Tuning a minibinder against a DUF7336 protein

The target is a DUF7336 domain-containing protein from Chryseobacterium, and the sequence shown may be just one domain of it.

Target sequence: MKNFIYTLEHIYRDESHTDCKLLGFFDDLRELERIKNIASKFSGFKDYPHGFTIKKNELDKVHWNVGFHTIVGEIGRDYLPDEDLIDEDTYIAQNLKSIFSISHIYTVDTSTDDERIIGAFSNLVMAEQVVEQLKEQPGFKDYPENFIIDEVELNQLLWTSGF

Starting binder, 92 residues: MSELEKRFELLKKAGFDEEDLKEMKKLALKVLKKHPEFEETLLQINRVLFRYKRMGKRGKEKQKQEVMKLLDKIGDEYKEEFRKILEKIFKR

In silico complex, binder last:
């Protein structure tokens, strides 16, 4: 049995770059649509309305099991997607006010951070345990202080403008 | 327009108070003129503020701490002036 929540994202793409913003986590599609409509009027979003994307996000899943590292191009991927959430045996999460998001941020150079959003977790204890397990992995083990566990309320907009 | 100036325009679009940003930009450019070696640190402060804007309470506290660590790299001459502006930003 897999629990999910909805995510709202905005993806902007031009010839030179792609920008993906995670706008919020939602257990209520009516609230998601209401907040999307509000966000669609903000500077930065209103000119690119086709960038809004709604996805199911598996709860309690680690989406990055390694941090930024110099070993690039391994067969497979460092990112672990939610491909199974399209199918049966997935259920929307219930009785949560918040989720706990884990990220890890590595400064690649003066203008670039590598931000890995590891996952959304149903409780703080689990998120803390995941961080402790990941601290031994490549890319994470040298920068264990760069993990961030954030508490994010469901059905709230994370961005106050479209940038 | 310098890279730092471009970054301040992004913060304005992200919804920070325009007068706070104008005050901080003026100070940052003054520092950069006298101390070009601080450009990297000033750019990092900008990136952390951008992240701060989109985080919940736990994440915001972490980013505030990171900004204060970066200010230590600027040195004592301008550190207090930056702190005062940043404290206004964080109180909003």
């Amino acid at each position: 049995m897999k629990n999910f929540i909805y995510t709202l994202e905005h993806i902007y793409r031009d010839e030179s770059h792609t920008d993906c913003k995670l706008l919020g986590f939602f257990d209520d599609l009516r609230e998601l649509e209401r907040i999307k409509n509000i966000a669609s009027k903000f500077s930065g979003f209103k000119d690119y309305p086709h960038g809004f994307t709604i996805k199911k996000n598996e709860l309690d899943k680690v989406h990055w099991n390694v941090g930024f590292h110099t070993i690039v191009g391994e067969i497979g991927r460092d990112y672990l997607p939610d491909e199974d959430l399209i199918d049966e045996d997935t259920y929307i999460a219930q009785n949560l006010k918040s989720i706990f998001s884990i990220s890890h941020i590595y400064t690649v150079d003066t203008s670039t951070d590598d931000e890995r959003i590891i996952g959304a977790f149903s409780n703080l204890v689990m998120a803390e345990q995941v961080v402790e397990q990941l601290k031994e992995q490549p890319g994470f083990k040298d920068y264990p202080e760069n993990f961030i566990i954030d508490e994010v309320e469901l059905n709230q907009l994370l961005w106050t403008s479209g940038f | 327009m310098s890279e730092l100036e471009k970054r301040f325009e992004l913060l304005k679009k992200a919804g920070f108070d325009e007068e706070d940003l104008k005050e901080m930009k003026k100070l940052a450019l003054k520092v950069l003129k006298k101390h070009p070696e601080f450009e990297e640190t000033l750019l990092q402060i900008n990136r952390v503020l951008f992240r701060y804007k989109r985080m919940g309470k736990r994440g915001k506290e972490k980013q505030k701490q990171e900004v204060m660590k970066l200010l230590d790299k600027i040195g004592d001459e301008y550190k207090e002036e930056f702190r005062k502006i940043l404290e206004k930003i964080f109180k909003r």

The site spans the target's strands around I105, D113 and I148 to D150, the loop holding T110 and S111, and the tail from L158 to F163. The starting binder meets it mainly with helix 3, the following loop and the beginning of helix 4. All structures and outcomes here come from computation, and none from experiment. Every mutation is in the binder, and each design is built on the best design so far and compared with it.

1. Problem: Suppose K53→L, R54→K and M55→Q are present. Is the starting design predicted to become a poorer binder? Solution: Yes, a far poorer one, with no reliable placement on the target. R54 had formed a salt bridge with target E115 and rested on W159, while K53 and M55 only grazed the site. The blame cannot be divided among the mutations, and the starting design stays.

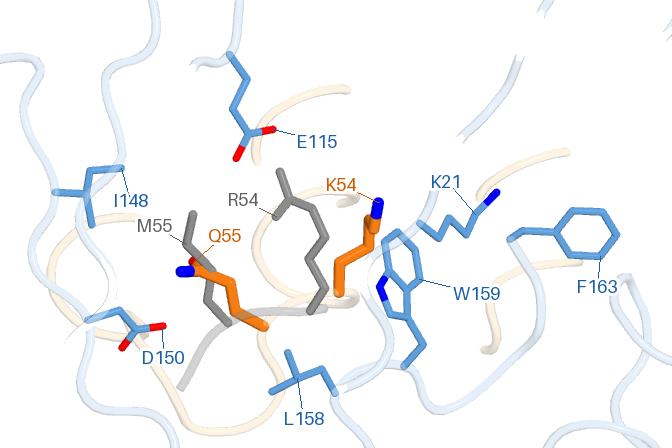
R54→K and M55→Q are laid onto the earlier pose near target E115, I148, D150 and W159, with old side chains gray, new ones orange and target residues blue. The close-ups each come from a single predicted structure, whose polar contacts are dashed; the text counts only contacts that most of the models share.

2. Problem: Can you tell whether F50→Y makes the binder less sticky toward the target? Solution: It is predicted to become stickier. Tyrosine keeps this helix 3 position against target W159 and F163 and adds a hydrogen bond to the F163 backbone. A ring tipped with a hydroxyl seems to suit a patch offering both aromatic surface and polar partners. F50→Y is carried forward.

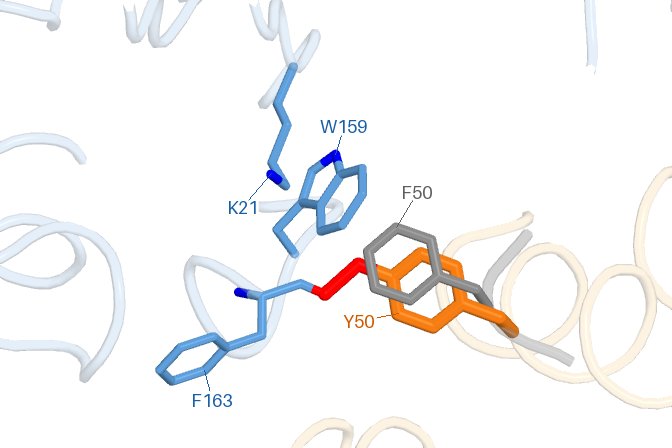
F50→Y is shown with target K21, W159 and F163.

3. Problem: Is the variant with R51→Y, R54→V and R58→Q worse at binding than the best design so far? Solution: Yes, it is predicted to be far worse, and it finds no dependable pose. R51 and R54 had paired with target D113 and E115, and R58 had lain against L124, I149 and D150. Removing so much positive charge from an acidic site may be the trouble, though no single mutation is isolated.

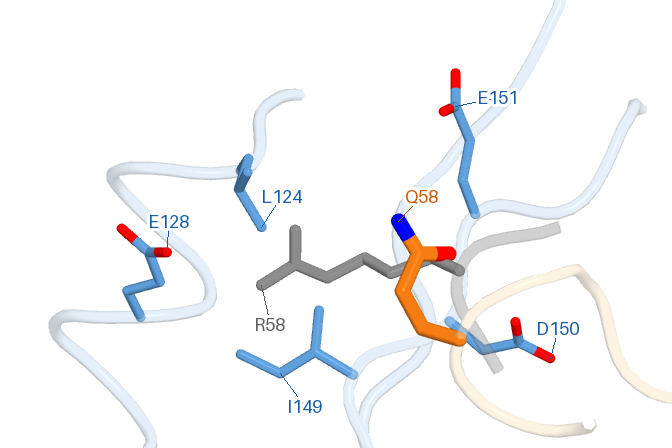
R58→Q is shown with target L124, I149, D150 and E151.

4. Problem: Does G59→A help or hurt predicted binding? Solution: It hurts badly, leaving the binder without a trustworthy pose. G59, early in helix 4, had made a backbone hydrogen bond to target D150. So close an approach probably leaves no room for even a methyl group, and glycine stays.

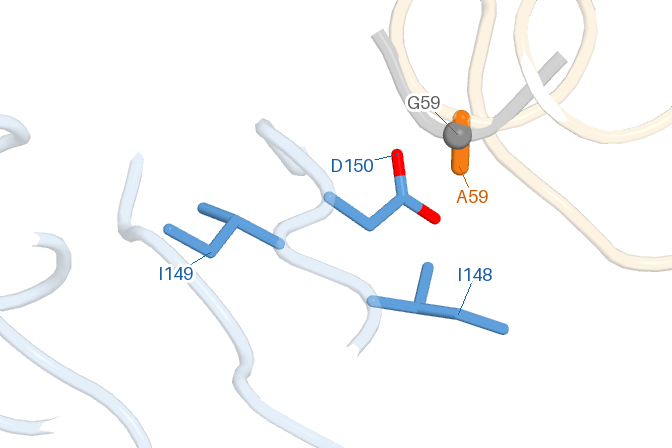
G59→A is shown with target I148, I149 and D150.

5. Problem: Suppose R47→Y is present. Does the model expect a poorer binder? Solution: Yes, a poorer one. Tyrosine still lies on target T110 and S111, but the salt bridge to D113 becomes a hydrogen bond, and the side chain's bond to the T110 backbone goes. Binder R7 picks up that backbone, while K13, A14 and Y50 lose contacts with the target's tail. The large ring, now touching F163, may disturb that region.

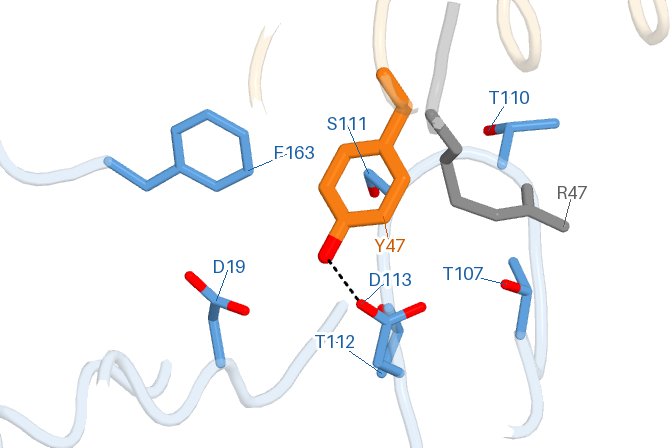
R47→Y is shown with target T110, S111, D113 and F163.

6. Problem: With R47→S, R58→K and K62→V, does the binder become less sticky? Solution: Yes, it is predicted to be much less sticky. S47 hardly reaches target D113. K58 gives up L124 and the hydrogen bond to the I149 backbone, and V62 stays on I148 but loses the bond to the E145 backbone. Shorter side chains probably cannot span these gaps, although their separate costs are unknown.

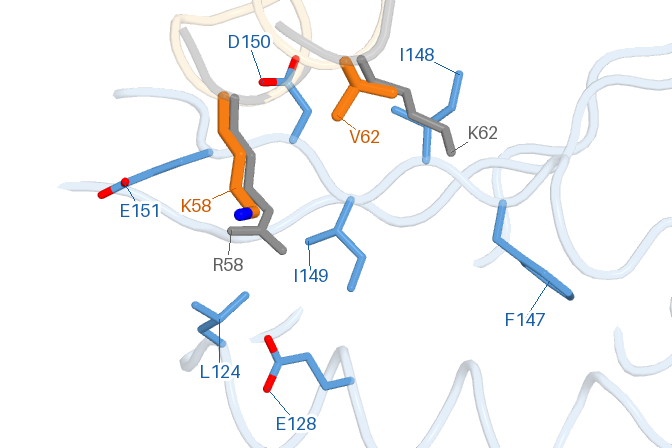
R58→K and K62→V are shown with target L124, I148, I149, D150 and E151.

7. Problem: Is the L43→Q variant worse at binding than the best design so far? Solution: No, it is predicted to be about equivalent. Either side chain only brushes target T110, which may explain the tolerance. Binder R58 loses touch with target L124 at no evident cost, and leucine is kept.

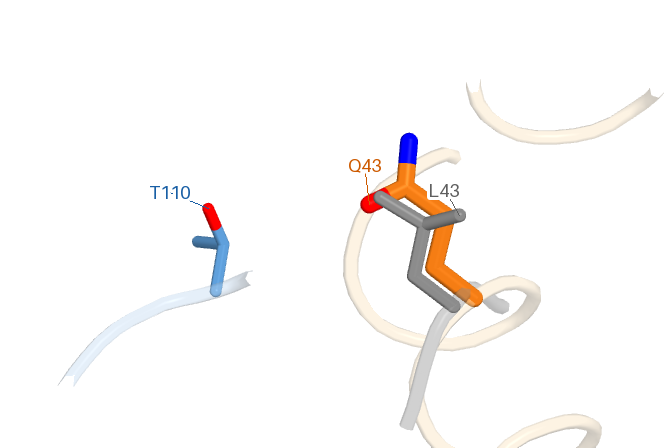
L43→Q is shown with target T110.

8. Problem: Does R54→H help or hurt? Solution: It hurts predicted binding. Histidine still rests on target W159 but makes no salt bridge to E115, and binder A14 and Y50 lose their hydrogen bonds to T160 and F163 in the target's tail. The ring may unsettle the tail while giving nothing in return for the lost charge. The mutation is dropped.

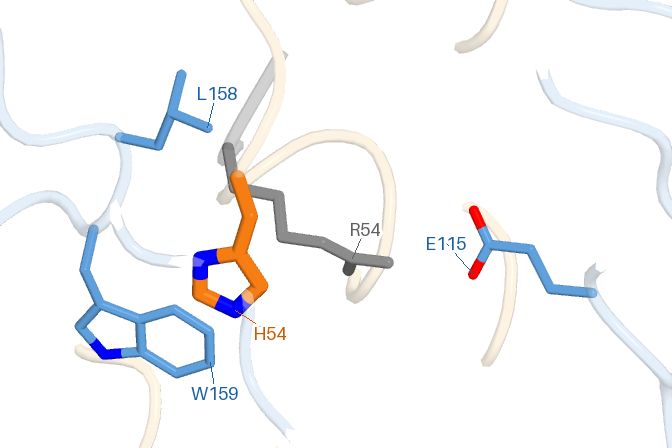
R54→H is shown with target E115, L158 and W159.

9. Problem: Suppose G56→S is present. Is a poorer binder predicted? Solution: Yes, a far poorer one, which cannot be placed with any certainty. G56 sits in the loop between helices 3 and 4, where its backbone hydrogen bonds to target D150. Glycine can adopt backbone angles that strain other residues, and this turn may need that freedom or simply lack space.

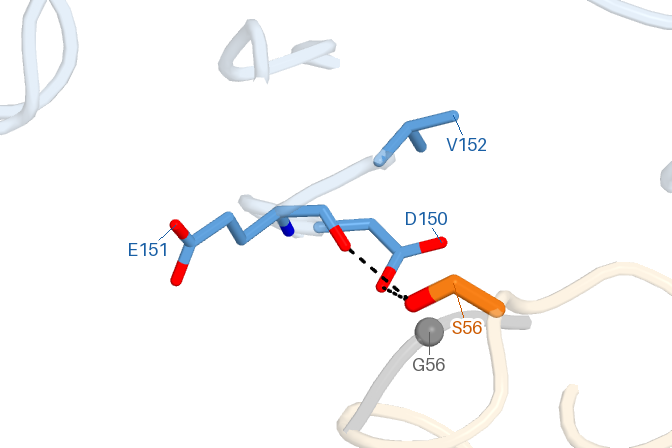
G56→S is shown with target D150, E151 and V152.

10. Problem: Can you say whether Q44→L makes the binder less sticky? Solution: It becomes stickier in the prediction. Glutamine had only skimmed target T107, whereas leucine settles against T110, perhaps favoring the threonine's methyl group. Binder R7 gains a hydrogen bond to the T110 backbone as R47 loses its own, R51 gains one to T107, and R58 trades its bond to I149 for one to D150. Q44→L joins F50→Y in the best design so far.

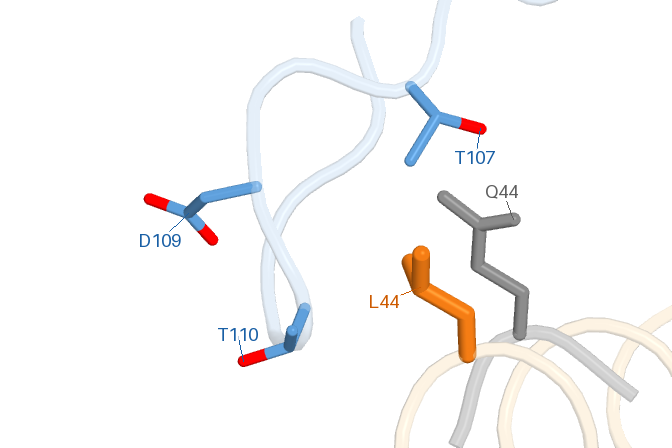
Q44→L is shown with target T107, D109 and T110.

11. Problem: Is the variant with A14→E, R54→K and R58→K worse at binding than the best design so far? Solution: Yes, it is predicted to be far worse, with no credible pose. A14, in helix 1, had sat at the edge of target T160 and S161, while R54 engaged E115 and R58 engaged L124, I149 and D150. The lysines preserve charge, so arginine's shape may matter, but the new glutamate could equally be responsible.

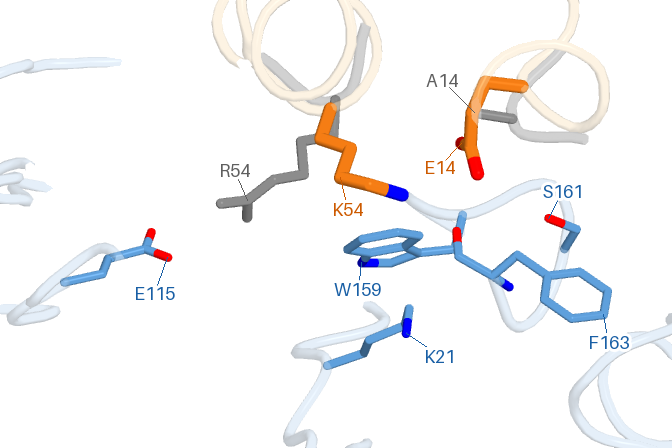
R54→K and A14→E are laid onto the earlier pose near target E115, W159, S161 and F163.

12. Problem: Do R47→H, R54→G and D72→E together help or hurt? Solution: They help predicted binding greatly. H47 replaces the salt bridge to target D113 with a hydrogen bond, and also bonds to the T110 backbone. G54 abandons E115 and scarcely meets L158 and W159, so that salt bridge is dispensable here. Position 72 has no lasting target contact before or after. Binder R7 engages T110 more fully, and K13 bonds to the F163 backbone. Smaller side chains may let helix 3 seat better, but no mutation can be credited alone. All are carried forward.

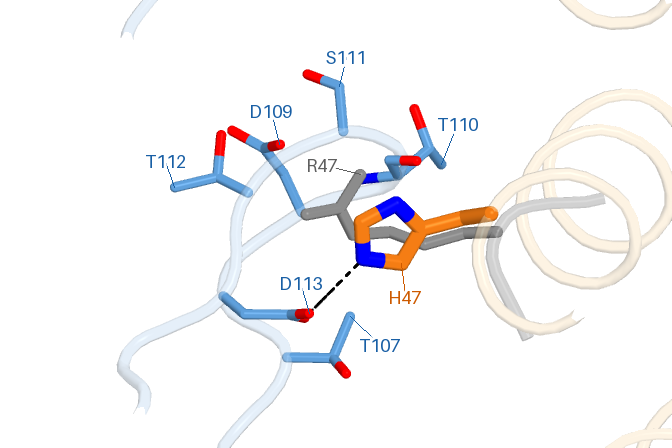
R47→H is shown with target T110, S111, T112 and D113.

13. Problem: Suppose R51→K is present. Is the binder expected to become poorer? Solution: Yes, poorer. Lysine keeps the salt bridge to target D113 and adds one to E115, but loses the packing on I105 and the hydrogen bond to T107. Binder K62 also lets go of the F147 backbone, although other contacts form at I148 and I149. Arginine's broad, flat tip seems to offer more than charge alone, and it stays.

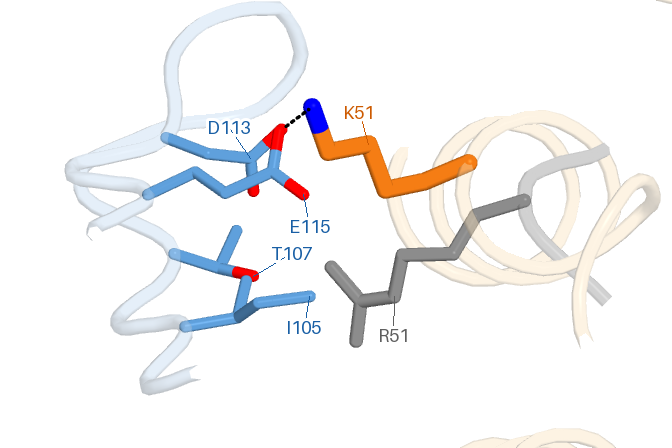
R51→K is shown with target I105, T107, D113 and E115.

14. Problem: With Y50→F, does the binder become less sticky? Solution: Yes, less sticky by prediction. In the best design so far, Y50 hydrogen bonds to target K21 and lies against K21, W159 and F163. Phenylalanine retains only F163, and binder L10 and K13 lose contacts with the tail too. Together with design 2, this suggests that the hydroxyl helps position the ring, even as its partner changes.

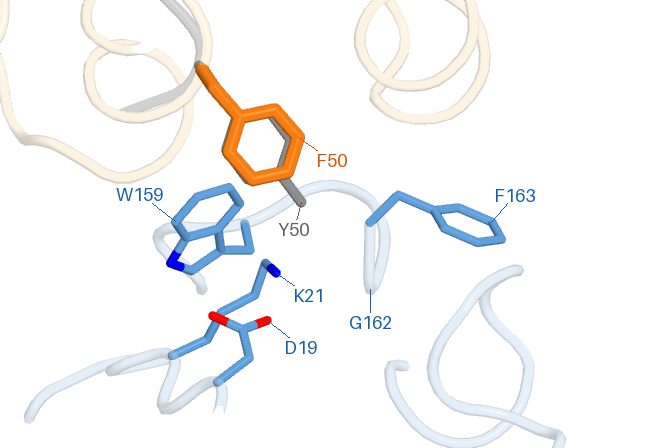
Y50→F is shown with target K21, W159 and F163.

15. Problem: Is the variant with L43→T, G54→L and R58→Y worse at binding than the best design so far? Solution: Yes, the prediction is far worse. T43 stays on target T110, and L54 adds contact with K21 and W159. Y58 keeps its backbone bond to D150 but loses L124 and the I149 backbone, while binder R7 and L10 lose contacts with T110 and F163. Either crowding at position 54 or the missing arginine could explain the decline.

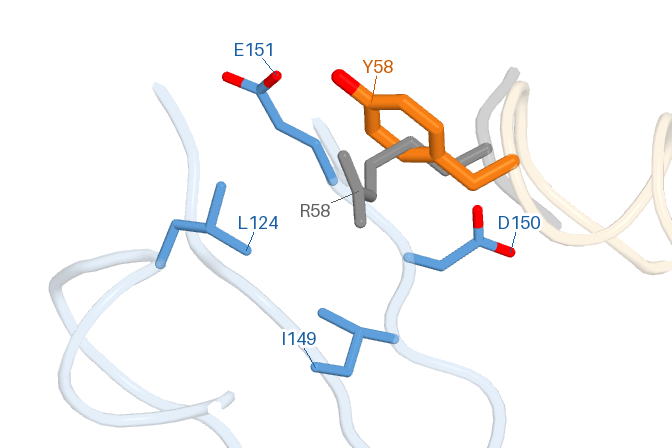
R58→Y is shown with target L124, I149, D150 and E151.

16. Problem: Does A14→L help or hurt? Solution: Neither, as predicted binding is about unchanged. Leucine reaches target W159, which alanine only grazed, but binder K53 leaves W159 and K13 stops packing against F163. The gain and the losses appear to cancel, so alanine remains.

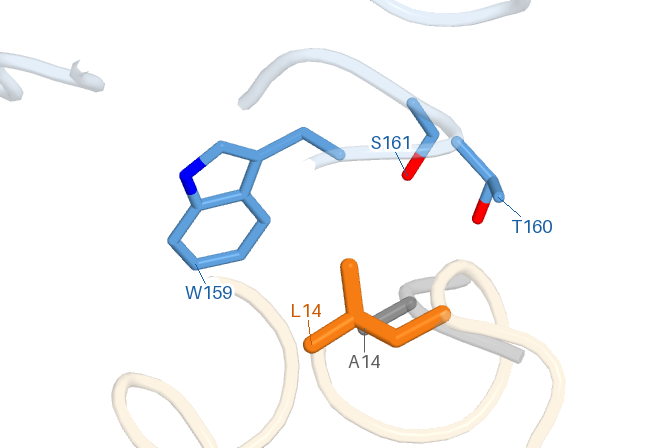
A14→L is shown with target W159, T160 and S161.

17. Problem: Suppose L44→S, R51→K and G59→Y are present. Is the result a poorer binder? Solution: Yes, a far poorer one is predicted. S44 retains little contact with target T110, and K51 keeps T107 and D113 but leaves I105. Y59 reaches S103 and I148 while losing the backbone bond to D150, and neighboring binder R58 comes away from L124, I149 and E151. This fits the crowding suspected in design 4, though each mutation may contribute.

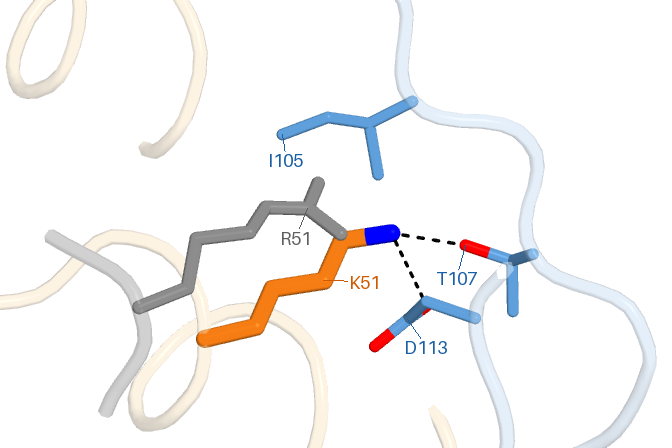
R51→K is shown with target I105, T107 and D113.

18. Problem: Can you tell whether H47→I makes the binder less sticky? Solution: It does, according to the model. Isoleucine keeps some packing on target T110 but loses S111 and cannot form histidine's hydrogen bonds to D113 and the T110 backbone. Binder R7 loses its hold on T110 as well. This polar spot seems to need a side chain that can both fit and donate hydrogen bonds.

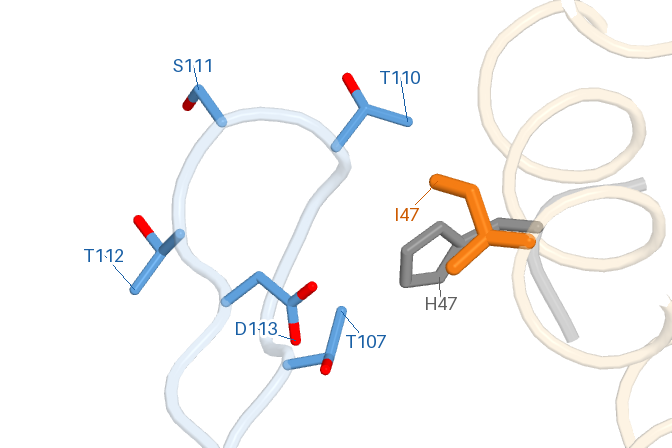
H47→I is shown with target T110, S111 and D113.

The best design overall is design 12, which carries Q44→L, R47→H, F50→Y, R54→G and D72→E. It is predicted to bind far better than the start, and its interface is modelled with confidence.

Final binder: MSELEKRFELLKKAGFDEEDLKEMKKLALKVLKKHPEFEETLLLINHVLYRYKGMGKRGKEKQKQEVMKLLEKIGDEYKEEFRKILEKIFKR

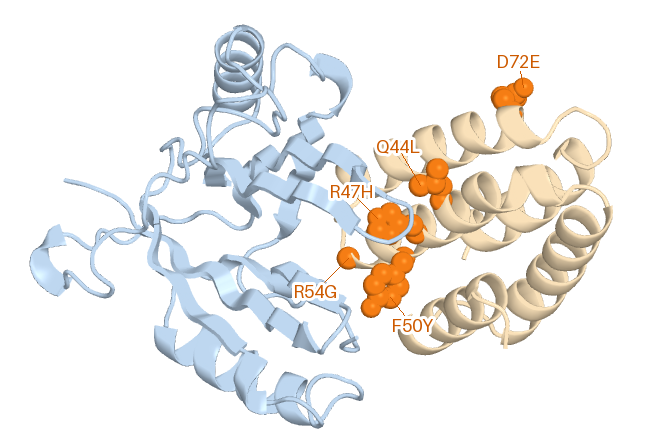
The whole final complex is shown with the target pale blue, the binder pale orange and the side chains that differ from the start as orange spheres.

What does this target want from a binder? Around target D150, the predictions favor glycine at binder positions 56 and 59, whose backbones bond to the aspartate. Beside them, R58 reaches target L124 and I149, and K62 reaches E145, F147 and I148. Every design replacing R58 fares far worse, though always with other mutations present.

Around target T110 and D113, the predictions favor a hydrophobic leucine at binder position 44, a compact hydrogen-bonding histidine at 47 and arginine at 51, supported by R7. At the target's aromatic tail they favor tyrosine at binder position 50, with L10, K13 and K53 alongside. Glycine at 54 belongs to the best combination, but its own contribution is untested, and positions 14 and 43 tolerate the single mutations tried.

The predictions argue against adding side chains at binder positions 56 and 59, removing the hydroxyl at 50, putting tyrosine or isoleucine at 47, and treating lysine as a stand-in for R51.